The surface this antibody Fv covers on SarT, a transcriptional regulator from Staphylococcus aureus, is a helical patch rich in aromatic side chains, together with a strand near the C-terminus. All structures and binding effects here are computed, not measured.

SarT: MNDLKSKSNIKLMKRVLTTYELRKYLKKYFCLTLDNYLVLAYLDVFKNDEGKYFMRDIISYIGIDQSRIVKSVKELSKKGYLNKCRDPHDSRNVIIVVSVKQHNYIKNLLSEININET

Starting antibody: VH: EVQLVESGGGLVQPGRSLRLSCTASGFFFRFHDMSWVRQAPGKGLEWVAEIKSKPNNYHTEYAESVKGRFTISRDDSKSIVYLQMNSLRTEDTALYYCTRDRPIFRIVDGSIIVKMNVWGKGTTVTVSS VL: DIQMTQSPSSVSASVGDRVTITCRASQSIRNYLNWYQQKPGKAPKLLIYAASSLQSGVPSRFSGSGSGTDFTLTISSLQPEDFASYFCQQAYSTPYTFGGGTKVEME

Predicted complex (target, then binder):
Amino acid sequence: MNDLKSKSNIKLMKRVLTTYELRKYLKKYFCLTLDNYLVLAYLDVFKNDEGKYFMRDIISYIGIDQSRIVKSVKELSKKGYLNKCRDPHDSRNVIIVVSVKQHNYIKNLLSEININET
Amino acid sequence: EVQLVESGGGLVQPGRSLRLSCTASGFFFRFHDMSWVRQAPGKGLEWVAEIKSKPNNYHTEYAESVKGRFTISRDDSKSIVYLQMNSLRTEDTALYYCTRDRPIFRIVDGSIIVKMNVWGKGTTVTVSS
Amino acid sequence: DIQMTQSPSSVSASVGDRVTITCRASQSIRNYLNWYQQKPGKAPKLLIYAASSLQSGVPSRFSGSGSGTDFTLTISSLQPEDFASYFCQQAYSTPYTFGGGTKVEME
Repeated sequence: MNDLKSKSNIKLMKRVLTTYELRKYLKKYFCLTLDNYLVLAYLDVFKNDEGKYFMRDIISYIGIDQSRIVKSVKELSKKGYLNKCRDPHDSRNVIIVVSVKQHNYIKNLLSEININET
Repeated sequence: EVQLVESGGGLVQPGRSLRLSCTASGFFFRFHDMSWVRQAPGKGLEWVAEIKSKPNNYHTEYAESVKGRFTISRDDSKSIVYLQMNSLRTEDTALYYCTRDRPIFRIVDGSIIVKMNVWGKGTTVTVSS
Repeated sequence: DIQMTQSPSSVSASVGDRVTITCRASQSIRNYLNWYQQKPGKAPKLLIYAASSLQSGVPSRFSGSGSGTDFTLTISSLQPEDFASYFCQQAYSTPYTFGGGTKVEME
């Protein structure tokens, strides 16, 4: 029992440490934070025909501090990956707008980053 | 499609200069380290120079045989890497290849740089009297 | 500088043969070892990186093994398109050095 618990803890610890190494890789080779990567991956995974995404849905799905997602979206907007606007029907909502060109750029970038299980 | 196309080779006299260009397409050039590798007629492969990507501050390194005579540079806006070759010698005669590195991440062992994973077709430099 | 010693310099083989090529580094390069194929008049093509990892699009009959100083490229069943020269290259430190090559030719 103690050996199984210790073995499980070591496996979990190694997975967490791998995340920190991934963060270093993203920063060193792509000038991206892990939070930047998560937002970009969300936009690719949940691509829609409108190219519009509610900020609240991104925050809810990723499940980390709202301030971190907001900061990451601001950084990505400054870099030209996406744009922000207010929902014309409800100005309390922030909408992320991704053009066809920006989406193609994101798709190609995520393919370039090349993260593999093995 | 990832492609590297070299140009600028030719026949030159010893002591003269030549500039090679390598035009890259089909990938995000600014994130990749680039190198020049040469192959003299009937000989093996020799690494010549490397230029790091912008995230690695465009750091350059040279083989000792060319240090001080050759300069590698890049223009990320045009996706071009250059090799300025000065004070050319007959032993610089070779087919010059442009190569790309690819950084990858594997969950099992972390960050890996796949050195020279794509090669151009090369451009021939002949240094002869 | 890290010397890469490759053997044999040439191999005569037939289609279907198992071909084994070895590469030795003058000091440990861990697993930072690449294998390339080069056909006459063509640029080198990456086959194996990190000693044993197969590059995308390379047939599974190619395999690599080894770590430290001793490395092996194996072609399990030689095909007509595999007659070419093969080079190892250390990717551990500059200057990145290549083996002298092994020419695999039809018997």

Numbering runs sequentially along each chain, and antibody positions are marked heavy or light.

Mutant 1 carries heavy D33Y, P103H, I104V and R106S. Beforehand, the aspartate has no steady contact, the proline meets target Y25, Y29 and F30, the isoleucine N114 and the arginine T118. Is it likely to be stickier?

Prediction: No, likely unchanged, so the starting design remains the current lead. Heavy Y33 reaches target Y29, but contacts with F30 and I115 disappear, perhaps cancelling the gain.

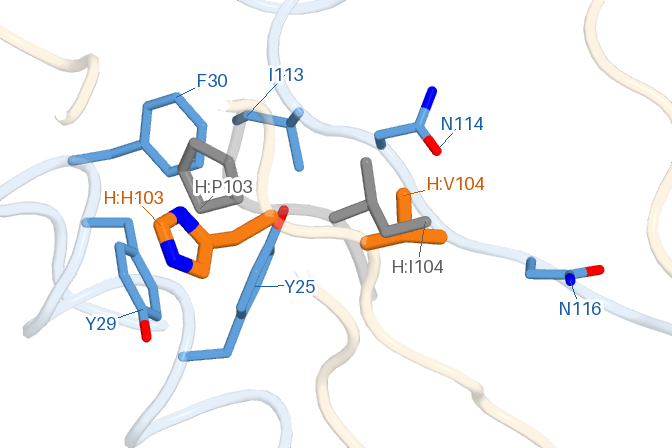
Heavy P103H and I104V near target Y25, Y29 and N114, with old side chains gray, new ones orange and the target blue. Throughout, dashed lines are the polar contacts of just the one model drawn; the discussion ignores those that don't recur across predictions.

Mutant 2 carries heavy F28L, P55N, V108G and I112V. The phenylalanine lies against target Y105, N108, L109 and E112, the proline against Y29 and C31, and the valine against T118. Do these changes make the antibody stickier?

Prediction: Yes, stickier, and this becomes the current lead. Heavy L28 keeps the same neighbours and adds a backbone hydrogen bond to target E112, while heavy N55 only grazes the surface. Leucine may fit this helix better, though its effect is not isolated.

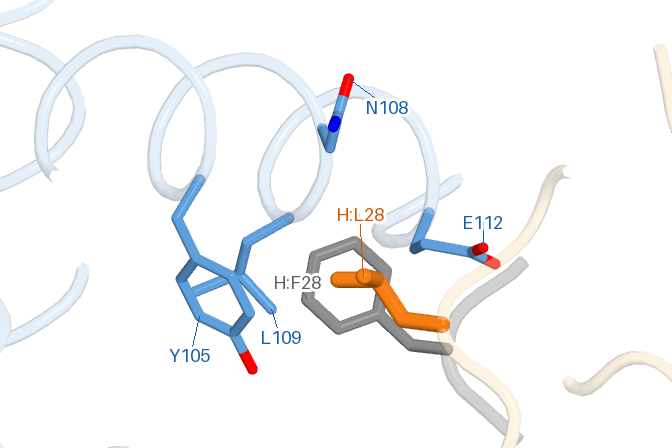
Heavy F28L beside target Y105, N108, L109 and E112.

Mutant 3 carries heavy D33Y, R102T, I104V and I107L. The arginine bonds to the backbone of target S111, and both isoleucines line the target strand. Is this a weaker binder?

Prediction: No, a stronger one, and all four changes are kept. Heavy Y33 meets target Y29, heavy L107 retains backbone pairing with target N116, and heavy N55 bonds to the backbone of target K27. Ring against ring plausibly helps, although the same tyrosine brings no net gain in mutant 1.

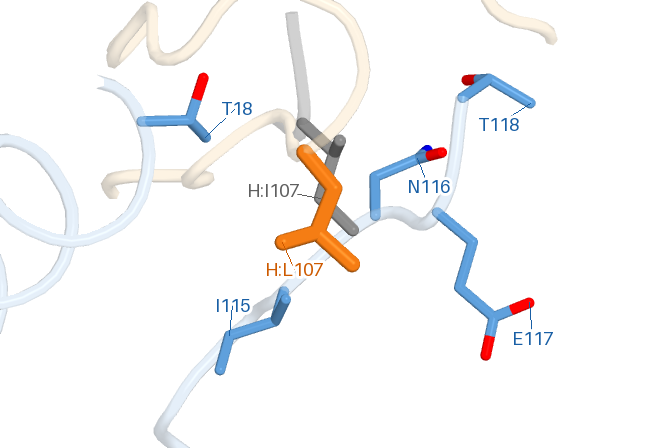
Heavy I107L beside target T18 and I115 to T118.

Mutant 4 carries heavy R30E, P103H, R106S and D109T. Heavy R30 bonds to target Y105, the proline rests on target Y25 and Y29, and the other two skim target T118. How would you summarise the consequence?

Prediction: Enhanced binding, making this the current lead. Heavy E30 and H103 preserve their predecessors' hydrogen bonds, and heavy S106 adds one to the backbone of target T118. That bond, absent in mutant 1, may secure the strand's end.

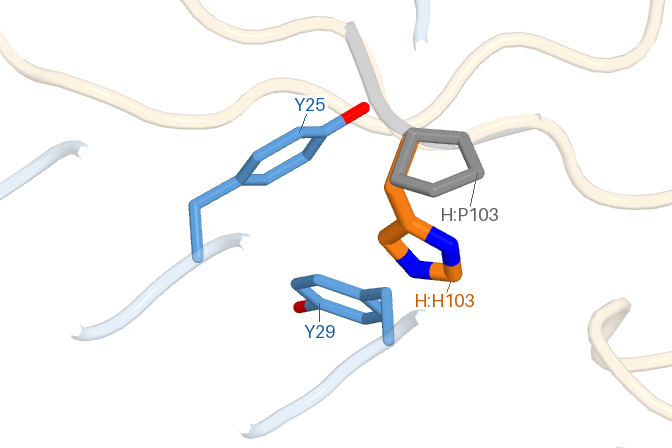
Heavy P103H beside target Y25 and Y29.

Mutant 5 carries heavy Y33W, H103L and G110K with light S53L. Both old rings touch target Y29, the glycine brushes T18 and E21, and the serine bonds to N116. Could you tell me whether this tends to improve or spoil binding?

Prediction: It tends to spoil it badly, and the changes are dropped. Contact with target Y29 survives and heavy K110 reaches target K14, but hydrogen bonds to target N116 and E112 vanish. Those losses, or lysine meeting lysine, may be responsible.

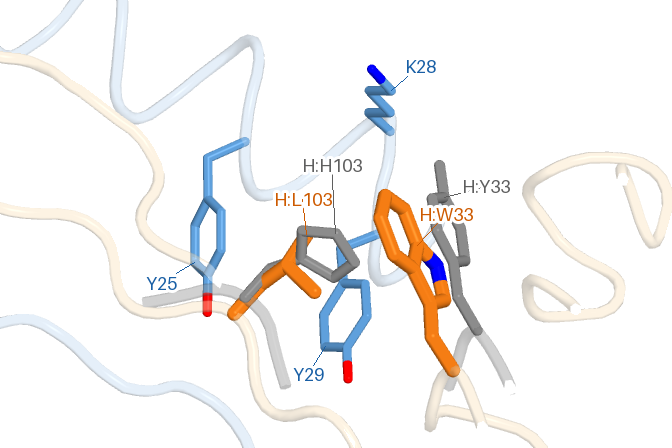
Heavy H103L and Y33W near target Y25, K28 and Y29.

Mutant 6 carries heavy Y33F, N55E and N56Y with light Y49L. The asparagines bond to the target backbone at K27 and K28, while the tyrosines touch target Y29 and, faintly, N116. Would I regret ordering it?

Prediction: Probably, as modelled binding is far worse, so the current lead stays. No reliable bound arrangement emerges, leaving no contacts to explain the result.

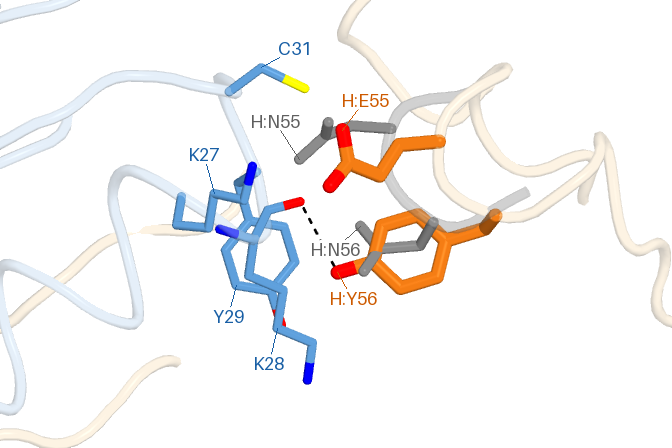
Heavy N55E and N56Y with target K27, K28, Y29 and C31.

Mutant 7 carries heavy V104T, S106N and G108T with light S53T. The valine touches target N114, the serines bond to T118 and N116 respectively, and the glycine skims the target's tail. Is it likely to be stickier?

Prediction: No, likely unchanged, and it is set aside. Heavy T108 bonds to the backbone of target E117, possibly offsetting the light chain's lost bond to target N116.

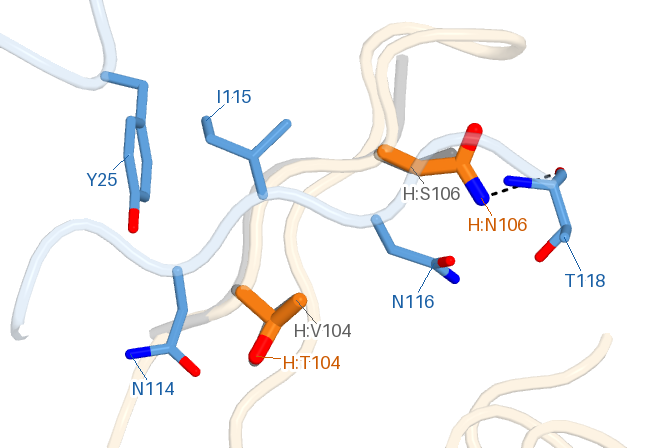
Heavy V104T and S106N near target N114, N116 and T118.

Mutant 8 carries heavy N57D, H103P, V104T and S106D. The asparagine has no steady partner, while the others contact target Y25, Y29, N114 and T118. Does this make the antibody stickier?

Prediction: No, much less sticky, so nothing is kept. Heavy P103 and D106 still hydrogen-bond to the target, but heavy N56 loses its bond to target K28 and heavy F105 loses touch with target I115. Proline may shift the loop, and aspartate may suit the acidic tail poorly.

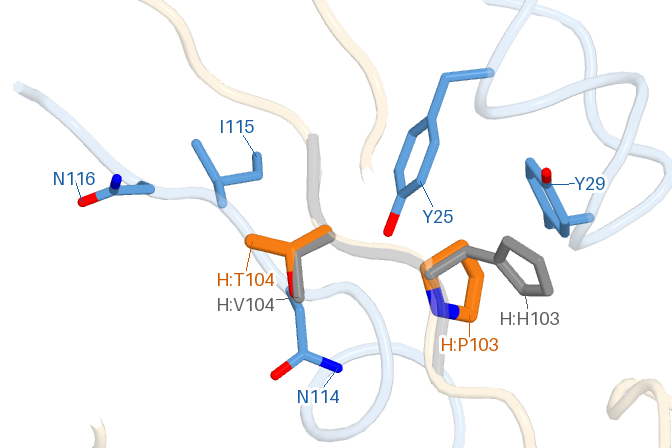
Heavy H103P and V104T near target Y25, Y29 and N114.

Mutant 9 carries heavy F31L, Y33S, L107N and G108I. The phenylalanine covers target F30 and L109, the tyrosine Y29, and the leucine I115 and E117, with the glycine close by. Is this a weaker binder?

Prediction: Yes, weaker, and the current lead stands. Heavy S33 no longer reaches target Y29, and heavy S106 loses its hydrogen bond. Removing two aromatic rings may cost more than the new bond from heavy N107 to target E117 repays.

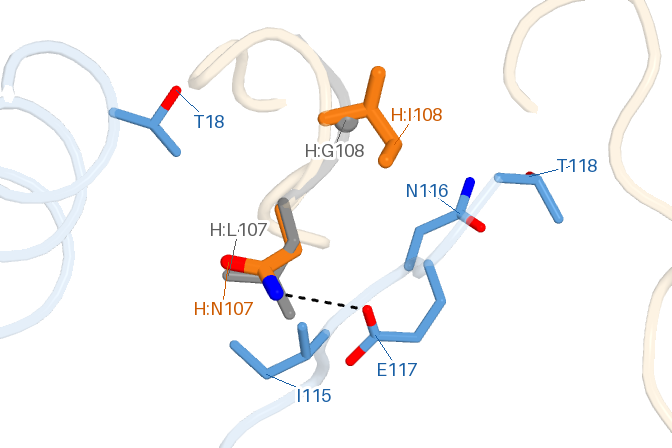
Heavy L107N and G108I beside target I115 to T118.

Mutant 10 carries heavy T102A, V104T and S106N with light S53T. The first two positions rest on target N114, and the serines bond to T118 and N116. What, in short, happens to binding?

Prediction: Essentially unaltered binding, so the changes are left behind. Heavy A102 and light T53 make only faint contact, while heavy N106 keeps the bond to target T118. The contacts given up appear dispensable.

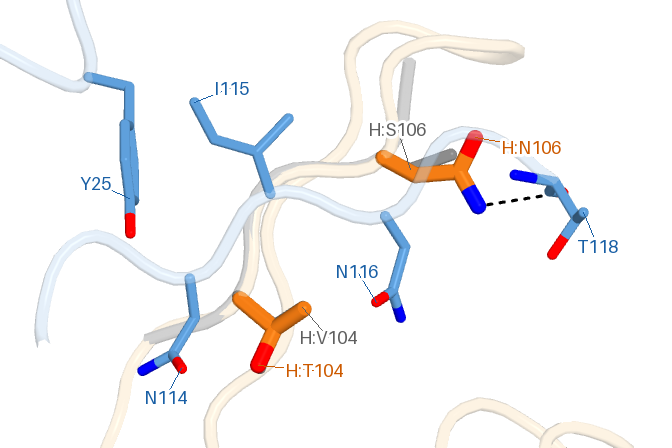
Heavy V104T and S106N beside target Y25, N114 and T118.

Mutant 11 carries heavy V104T, S106R, G108T and V114N. The first three lie along target N114 to T118, and heavy V114 has no steady contact. Would you say this improves or spoils binding?

Prediction: It seems to do neither, and the current lead holds. Heavy T104 gains a hydrogen bond to target N114 while heavy R106 gives up the one to target T118, perhaps an even trade.

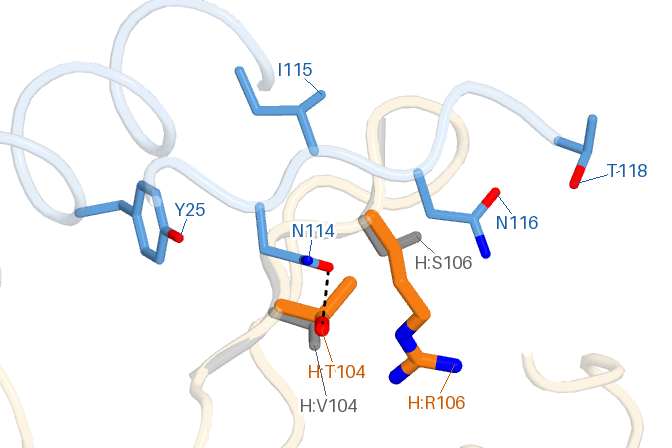
Heavy V104T and S106R near target N114, N116 and T118.

Mutant 12 carries heavy N55P, V104T and S106N with light A91S. The asparagine bonds to the backbone of target K27 and K28, the valine and serine meet N114 and T118, and the alanine has no steady contact. Is this an order I would regret?

Prediction: Probably, since computed binding worsens, and it is not kept. Heavy P55 touches target Y29 and C31 but cannot donate hydrogen bonds. It is the likeliest cause, because heavy V104T and S106N are tolerated together in mutants 7 and 10.

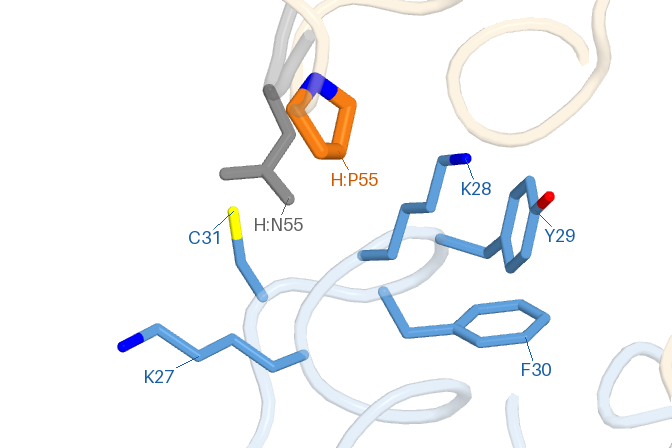
Heavy N55P beside target K27 to C31.

Mutant 13 carries heavy E30V, H103Y, F105I and V112F. The glutamate bonds to target Y105, the histidine and valine meet Y25 and Y29, and the phenylalanine nestles among T18, E21, L22, Y25 and I115. Is it likely to be stickier?

Prediction: No, likely far less sticky, and it is discarded. Heavy I105 keeps its backbone pairing but loses target T18 and L22, and heavy V30 forfeits the hydrogen bond. An underfilled pocket may outweigh the wider reach of heavy F112.

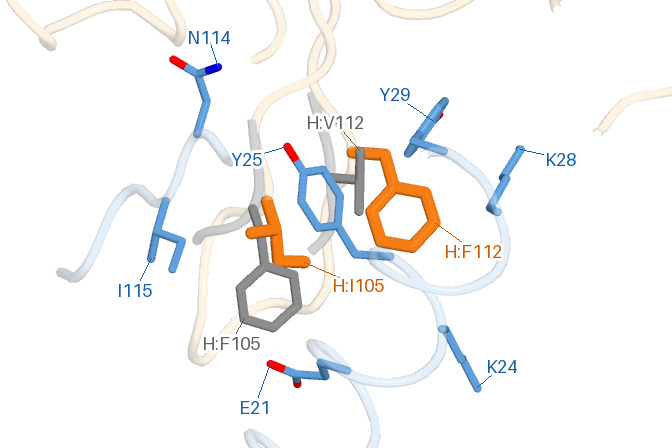
Heavy F105I and V112F near target E21, Y25, Y29 and I115.

Mutant 14 carries heavy Y33F, F105Y, S106F and L107S. The old residues contact, in order, target Y29, the pocket around L22, T118, and I115 with E117. Do these changes make the antibody stickier?

Prediction: No, about equally sticky, so the current lead remains. Heavy Y105 occupies the pocket and bonds to the backbone of target T18, while heavy S107 still pairs with target N116. Preserving the rings and backbone pairing may be enough.

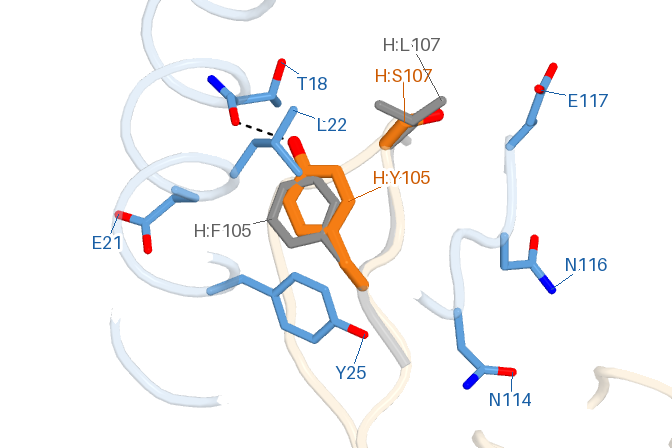
Heavy F105Y and L107S near target T18, L22, Y25 and N116.

The best design is mutant 4, which also carries the changes of mutants 2 and 3. Its predicted binding is far better than the starting design's, with moderate confidence in the modelled interface.

Final antibody: VH: EVQLVESGGGLVQPGRSLRLSCTASGFLFEFHYMSWVRQAPGKGLEWVAEIKSKNNNYHTEYAESVKGRFTISRDDSKSIVYLQMNSLRTEDTALYYCTRDTHVFSLGTGSVIVKMNVWGKGTTVTVSS VL: DIQMTQSPSSVSASVGDRVTITCRASQSIRNYLNWYQQKPGKAPKLLIYAASSLQSGVPSRFSGSGSGTDFTLTISSLQPEDFASYFCQQAYSTPYTFGGGTKVEME

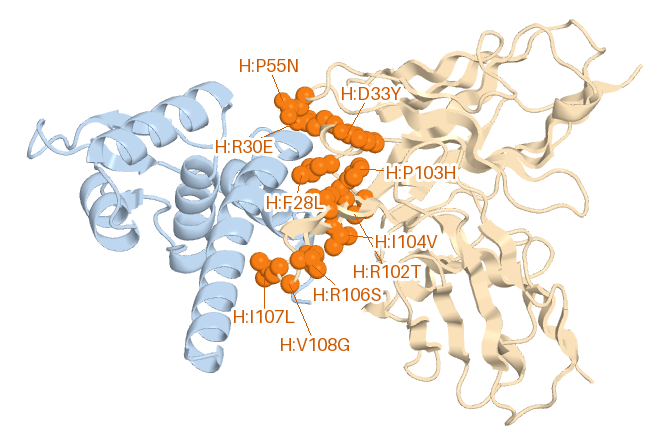
The whole complex, with SarT pale blue, the antibody pale orange and changed side chains as orange spheres.

For SarT, the predictions favor a heavy CDR3 whose positions 105 and 107 pair backbone to backbone with target N114 and N116, with an aromatic ring at heavy 105 filling the pocket by target L22. Around target K27 to F30, they favor asparagines at heavy 55 and 56 to bond to the backbone, phenylalanine-sized rings at heavy 31 and 33, and histidine at heavy 103, though contacts do not explain that last preference. The helix bearing target Y105 appears to suit leucine at heavy 28 and a hydrogen-bonding side chain at heavy 30. Heavy 104, 106 and 108 are more forgiving.

Because the changes come in groups, each preference is an inference. With that caution, the predictions argue against proline at heavy 55, a small side chain at heavy 33, replacing heavy H103, losing the ring at heavy 105, and putting like charges beside target K14 or the acidic tail.